The target was a cupin 2 conserved barrel domain from a protein of the Patescibacteria group. The site combined part of its strands with neighbouring loops, and the binder was a nanobody.

Target sequence: MEKLKFPWGELIIVSTTKELSVGMDIITPGSTPDEPGTYLKKGVAIYYVIDGKGLFQNKPIKRGDLIKIKAGQKMFLKNNSRKNLKILCVYLPPYDDANIGHKNQ

Starting nanobody: DVQLQESGGGLVQAGGSLRLSCAASGSISGIRALGWWRQAPGKEREFVARIGYHSGIKLADSVKGRFTISIDSAENTLALQMNRLKPEDTAVYYCFARRRGDYWGQGTQVTVSS

Modelled complex:
Amino acid sequence: MEKLKFPWGELIIVSTTKELSVGMDIITPGSTPDEPGTYLKKGVAIYYVIDGKGLFQNKPIKRGDLIKIKAGQKMFLKNNSRKNLKILCVYLPPYDDANIGHKNQ
Amino acid sequence: DVQLQESGGGLVQAGGSLRLSCAASGSISGIRALGWWRQAPGKEREFVARIGYHSGIKLADSVKGRFTISIDSAENTLALQMNRLKPEDTAVYYCFARRRGDYWGQGTQVTVSS
């Protein structure tokens, strides 16, 4: 597994296949890997909260929560807690920057 | 806004090494990619390396095995370690960041002499 550092925390690349990519966001307190209005142009994503708590689209999330994200739906993670927020992220098809759009708020 | 400032360029002999740095500041939340492009005189800007969110690290074929890209998250600094430099690597190297759009640094000159 490859670990990548970002200003908002860490990203672990778990697996990438032709069909999907699996990674883990480790979001430090007060941080976010997103900006408002971010969405997938195509496909779906599944987020699973491994540990910690925070917000998804301003709604509380906690360890054990599962979030299904369809194309066109806004996605915005925020760690508003005092501990790291760990999210397992699955993207179908594999994550591609070209598949990310931004809506005005 | 994202502000990017490159450093570490200079003159180096072929076979030598340089390490470029890029400091990121401003609105850095939501950055999805950080990387390096380069432009030689009379040529179009070309991709060198990037670190993407869930897409990972990618290097241009021409630099694989010689260049390494990394981020120091404590200082929000992107680095490019360039080894076994060739005269063909001579270019202005630009740091870039992708958020909603692309943001570019002003560039740092790398000159590799024979």

All structures were modelled, and every effect reported here came from a computed assessment of the interface, not a measurement. Each design was built on, and compared with, the best so far, called the template. Numbering is sequential along each chain rather than by an antibody scheme, and residues belong to the nanobody unless assigned to the target.

## Design 1: positions 51 and 53

With Ile51 to Leu and Tyr53 to Val in CDR2, predicted affinity decreased sharply. Leu51 still met target Leu4 and Phe6. Tyr53 had lain against target Trp8, Pro33 and Tyr95 and hydrogen-bonded to target Asp25, whereas the small valine reached only target Phe6. Losing the ring was the likelier cause. The template stayed.

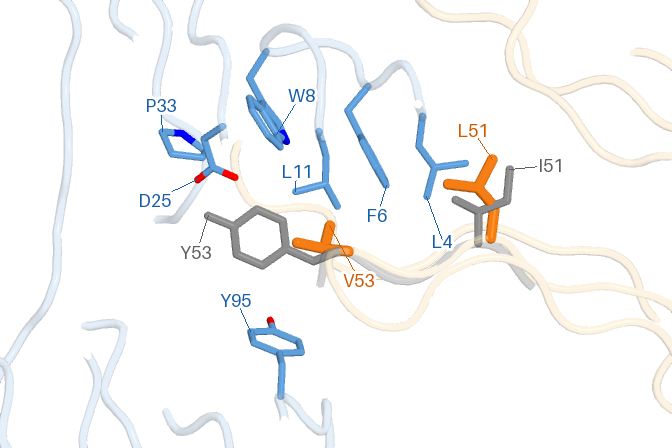
Tyr53 to Val and Ile51 to Leu near target Leu4, Phe6, Trp8 and Asp25, with old side chains gray, new ones orange and target residues blue. The close-ups each come from a single predicted structure, whose polar contacts are dashed; the text goes by what most predictions agree on, which may be fewer bonds.

## Design 2: positions 32 and 98

Arg32 to Glu in CDR1 and Arg98 to Lys in CDR3 sent predicted binding far below the template's, and both were dropped. Arg32 had formed a salt bridge with target Asp34 and a hydrogen bond with target Tyr95; Arg98 had only grazed target Asp97. The variant could not be placed reliably, so repulsion between Glu32 and these acids remained a conjecture.

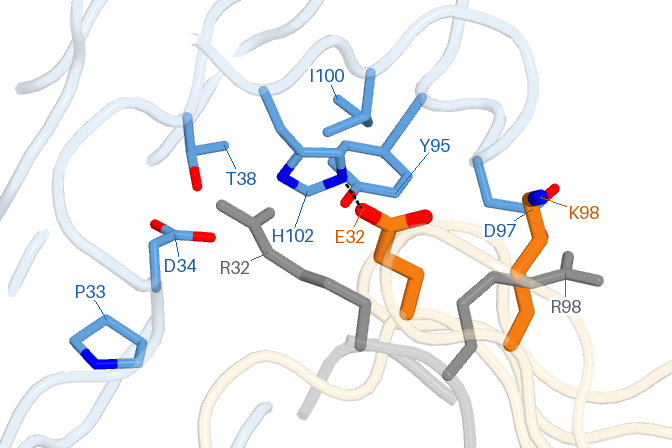
Arg32 to Glu and Arg98 to Lys near target Asp34, Tyr95 and Asp97.

## Design 3: positions 29 and 54

For Ser29 to Asp in CDR1 with His54 to Phe in CDR2, predicted affinity improved. Phe54 gave up histidine's hydrogen bond to target Asp25 but kept target Leu11, Gly23, Cys89, Tyr91 and Tyr95, adding target Ile13, Ser21 and Val22. A nonpolar ring plausibly suited this largely hydrophobic pocket, though Asp29 also met target Thr32 more fully. This became the template.

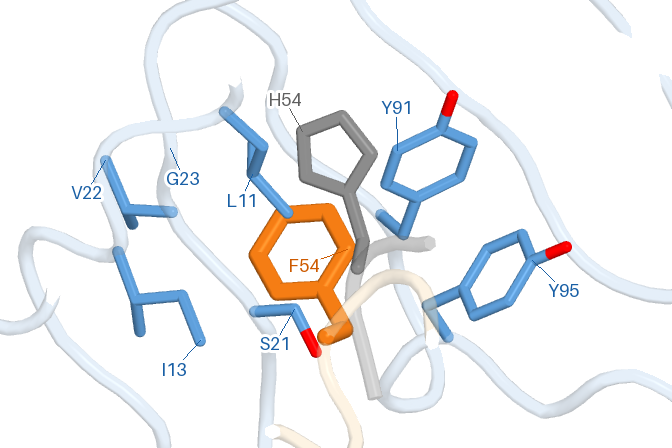
His54 to Phe among target Leu11, Ile13, Val22, Tyr91 and Tyr95.

## Design 4: positions 28 and 55

Ile28 to Thr in CDR1 and Ser55 to Lys in CDR2 were predicted to bind better. Threonine rested against target Pro7 as isoleucine had. Ser55 had lacked a steady partner, and Lys55 only brushed target Asp97. Charge attraction may have helped, but the contacts did not explain the gain. Both replacements entered the template.

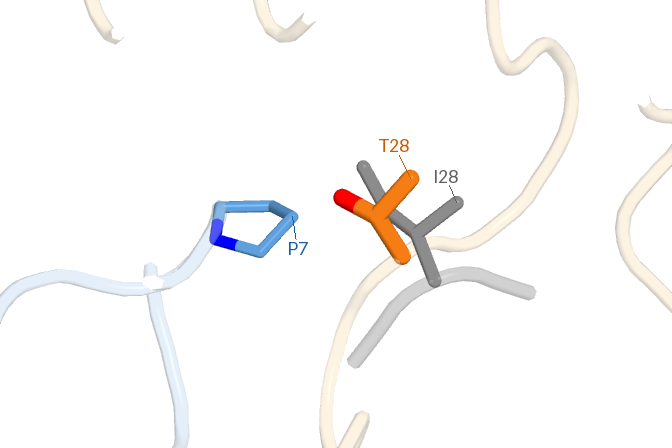
Ile28 to Thr beside target Pro7.

## Design 5: positions 29 and 53

Asp29 to Thr with Tyr53 to Trp gave much poorer predicted binding, leaving the template unchanged. Trp53 kept the hydrophobic neighbours but lost the hydrogen bond to target Asp25. Thr29 shifted from target Thr32 to target Asp34 and Glu35, and CDR1 lost backbone hydrogen bonds to target Thr32 and Trp8. Either replacement could have displaced that loop.

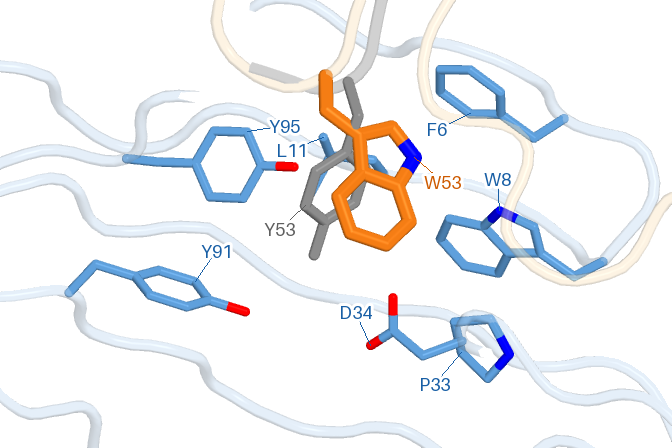
Tyr53 to Trp among target Phe6, Trp8, Leu11 and Tyr95.

## Design 6: positions 52 and 99

With Gly52 to Gln in CDR2 and Arg99 to Ser in CDR3, predicted affinity increased. Gly52 had hardly met target Leu4 and Phe6, whereas glutamine's amide reached target Asp97 with a hydrogen bond. Ser99 exchanged a salt bridge with target Glu35 for a hydrogen bond. Neutral donors apparently suited these acids, and the pair was carried forward.

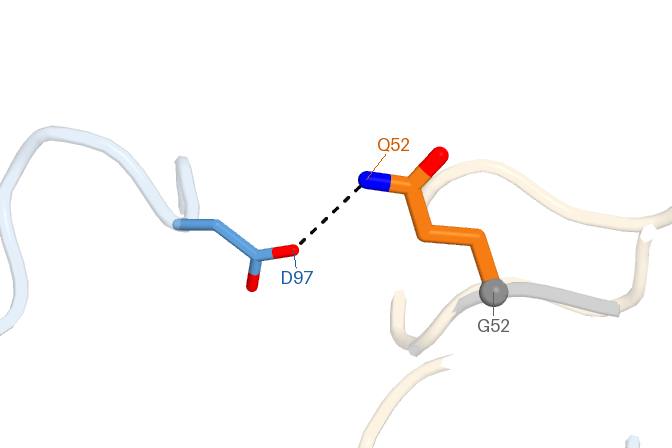
Gly52 to Gln beside target Asp97.

## Design 7: positions 29 and 57

Asp29 to Ser and, in CDR2, Ile57 to Trp brought predicted binding down, so neither was kept. Trp57 preserved the backbone hydrogen bond to target Glu2 and added contact with target Leu4, but Ser29 only skimmed target Thr32 and Glu35. The looser CDR1 contact may have outweighed anything the larger ring offered.

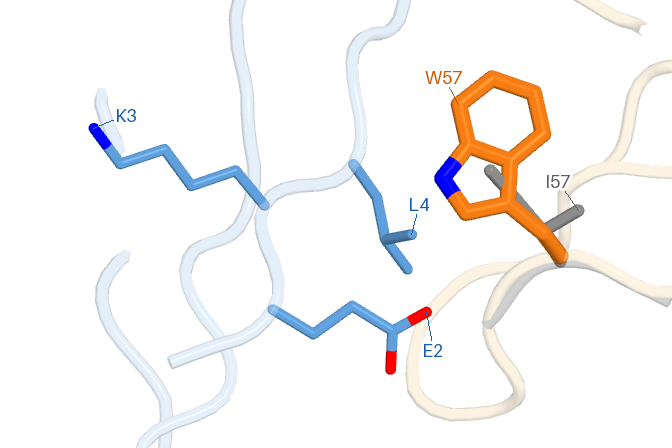
Ile57 to Trp near target Glu2, Lys3 and Leu4.

## Design 8: positions 30 and 100

For Gly30 to Arg in CDR1 with Arg100 to Ile in CDR3, predicted affinity declined. Arg30 gained a salt bridge with target Glu35 but lost glycine's backbone hydrogen bond to target Thr32. Ile100 still touched target His102, without the backbone bond to target Glu35. The new charge pair seemingly could not repay those losses, and the template stood.

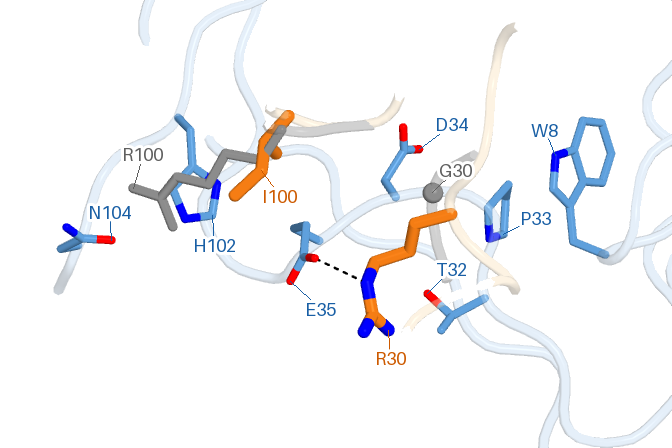
Gly30 to Arg and Arg100 to Ile near target Thr32, Glu35 and His102.

## Design 9: positions 28 and 54

Thr28 to Trp and Phe54 to Gln were predicted to be far worse and were discarded. Trp28 kept the contact with target Pro7. Gln54 retained only target Tyr91 and Tyr95 from the pocket that phenylalanine had filled, suggesting that a flexible polar chain was a poor substitute for the ring.

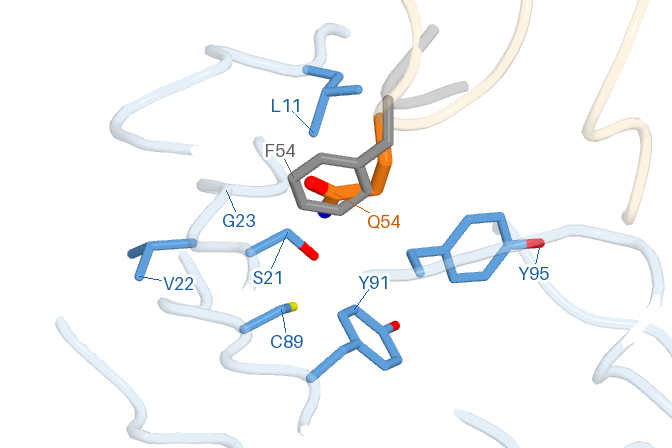
Phe54 to Gln among target Leu11, Val22, Cys89, Tyr91 and Tyr95.

## Design 10: positions 29 and 33

Asp29 to Asn with Ala33 to Val, both in CDR1, left predicted binding essentially unaffected. Similarly shaped asparagine kept the contact with target Thr32, suggesting that charge was unnecessary there. Position 33 stayed peripheral, grazing target Asp97 instead of target Phe6. The template was retained.

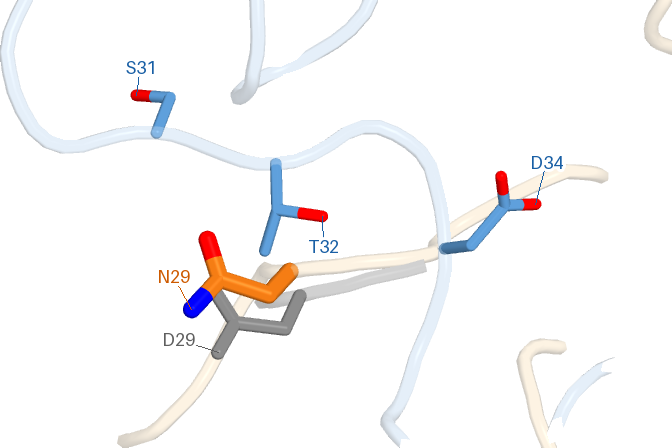
Asp29 to Asn near target Ser31, Thr32 and Asp34.

## Design 11: positions 29 and 53

With Asp29 to Val and Tyr53 to Asn, predicted affinity decreased steeply, and the template remained. Asn53 hydrogen-bonded to target Tyr95 but no longer reached target Phe6, Trp8, Leu11 or Asp25, so polarity seemed unable to replace the ring. Val29 moved from target Thr32 to target Glu35, while Gly30 lost its backbone bond and Arg32 its bridge to target Asp34.

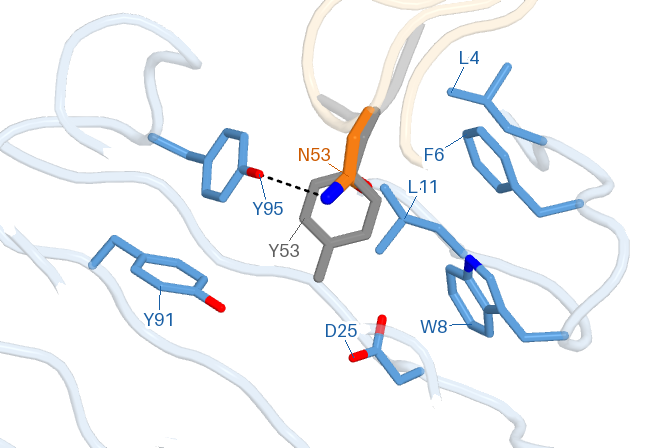
Tyr53 to Asn near target Phe6, Trp8, Asp25 and Tyr95.

## Design 12: positions 32 and 99

Arg32 to Lys and Ser99 to Ala kept predicted binding about level, without displacing the template. Lys32 preserved the salt bridge with target Asp34 and the hydrogen bond to target Pro33's backbone, while losing target Tyr95. Ala99 could not hydrogen-bond to target Glu35. Both lost interactions appeared dispensable with the positive charge at 32 intact.

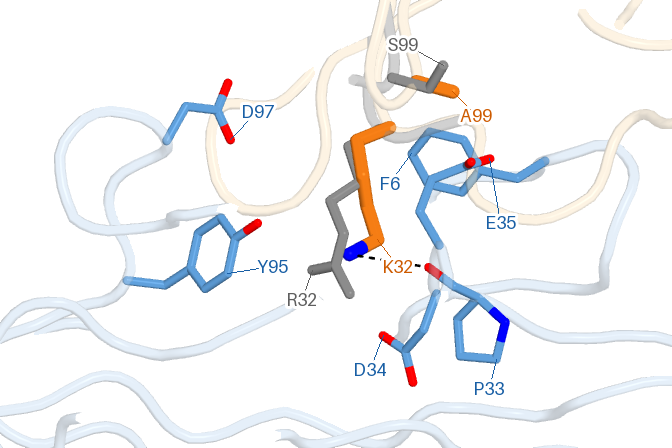
Arg32 to Lys and Ser99 to Ala near target Pro33, Asp34, Glu35 and Tyr95.

## Design 13: positions 29 and 54

For Asp29 to Phe with Phe54 to His, predicted affinity declined, and neither was adopted. Phe29 still met target Thr32. His54 hydrogen-bonded to target Ser21 but lost target Ile13, Gly23 and Cys89. As in design 3, phenylalanine seemed to fill the pocket better, although position 29 changed both times.

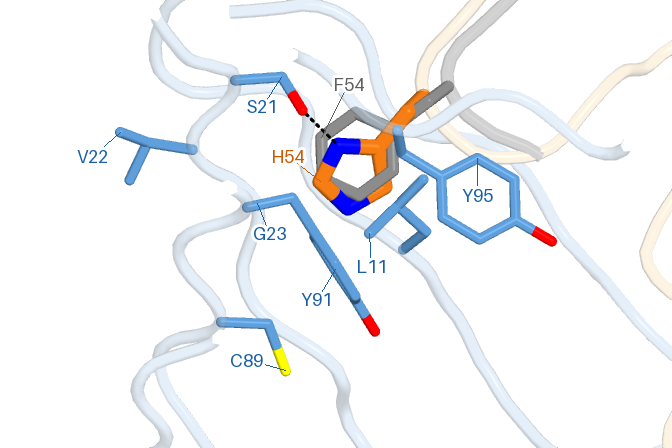
Phe54 to His among target Leu11, Ser21, Cys89 and Tyr91.

## Design 14: positions 30 and 100

Gly30 to Leu and Arg100 to Tyr were predicted to bind worse, so the template held. Leu30 lay against target Asp34 and Glu35, and Tyr100 against target Glu35 and His102. The backbone hydrogen bonds lost in design 8 vanished again, perhaps because this close approach left little room for a side chain at 30.

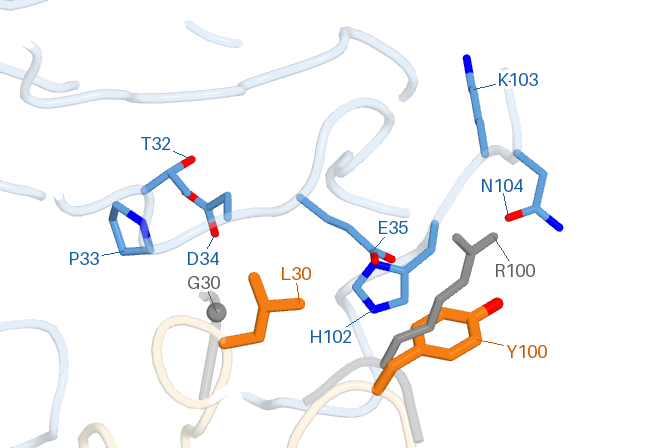
Arg100 to Tyr and Gly30 to Leu near target Thr32, Asp34, Glu35 and His102.

## Design 15: positions 31 and 53

Ile31 to Met in CDR1 with Tyr53 to Val gave poorer predicted binding and was set aside. Met31 preserved the contact with target Pro7 and the backbone bond to target Trp8. Val53 lost target Trp8 and Asp25, and Arg32 switched from target Asp34 to target Asp97. Tyrosine may therefore also have helped position CDR1.

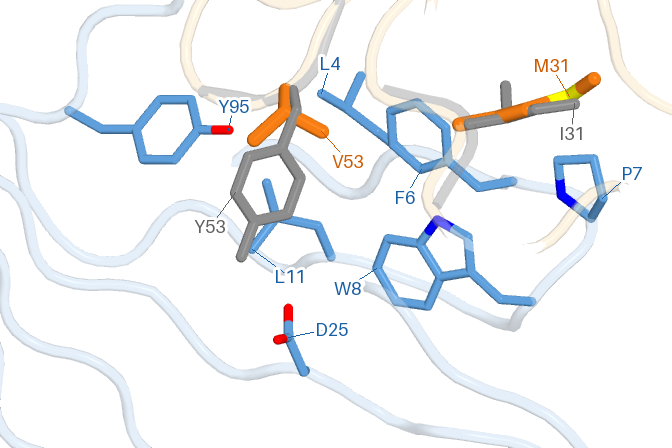
Tyr53 to Val and Ile31 to Met near target Phe6, Pro7, Trp8 and Asp25.

## Design 16: positions 29 and 32

With Asp29 to Ser and Arg32 to Tyr, predicted affinity decreased, and the template was kept. Uncharged Tyr32 lay against target Asp97, abandoning arginine's bonds to target Pro33, Asp34 and Tyr95. Ser29 again loosened contact with target Thr32, so either could have contributed.

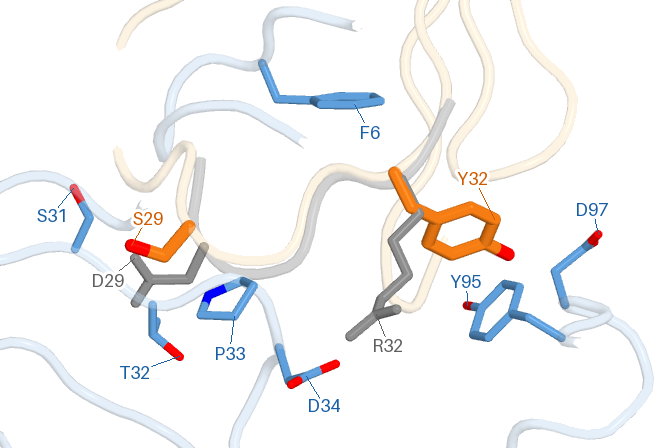
Arg32 to Tyr and Asp29 to Ser near target Thr32, Asp34, Tyr95 and Asp97.

## What the target favored

Design 6 was the best overall, with a confidently modelled interface and predicted binding far above the start. It carried Thr28, Asp29, Gln52, Phe54, Lys55 and Ser99.

Final nanobody: DVQLQESGGGLVQAGGSLRLSCAASGSTDGIRALGWWRQAPGKEREFVARIQYFKGIKLADSVKGRFTISIDSAENTLALQMNRLKPEDTAVYYCFARSRGDYWGQGTQVTVSS

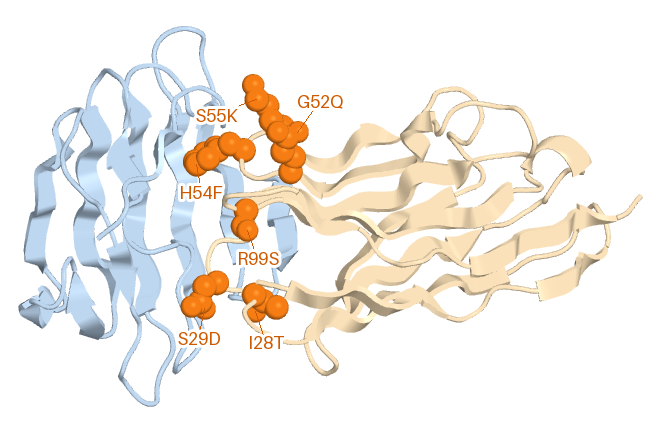
The final complex, with the target pale blue, the nanobody pale orange and side chains differing from the start as orange spheres.

Replacements came in pairs, so individual roles were inferred. The predictions favored an aromatic core in CDR2: Phe54 in the hydrophobic pocket, and Tyr53 against target Phe6, Trp8 and Leu11 with its hydrogen bond to target Asp25. Around it, they favored arginine or lysine at 32 for target Asp34, Gln52 for target Asp97, and aspartate or asparagine at 29 for target Thr32. Gly30 and Arg100 were best left with their backbone hydrogen bonds, while serine or alanine served at 99.

The changes to avoid, by these predictions, were replacing Tyr53, putting a polar residue at 54, removing the positive charge at 32, and adding bulk at 30 at the expense of backbone pairing.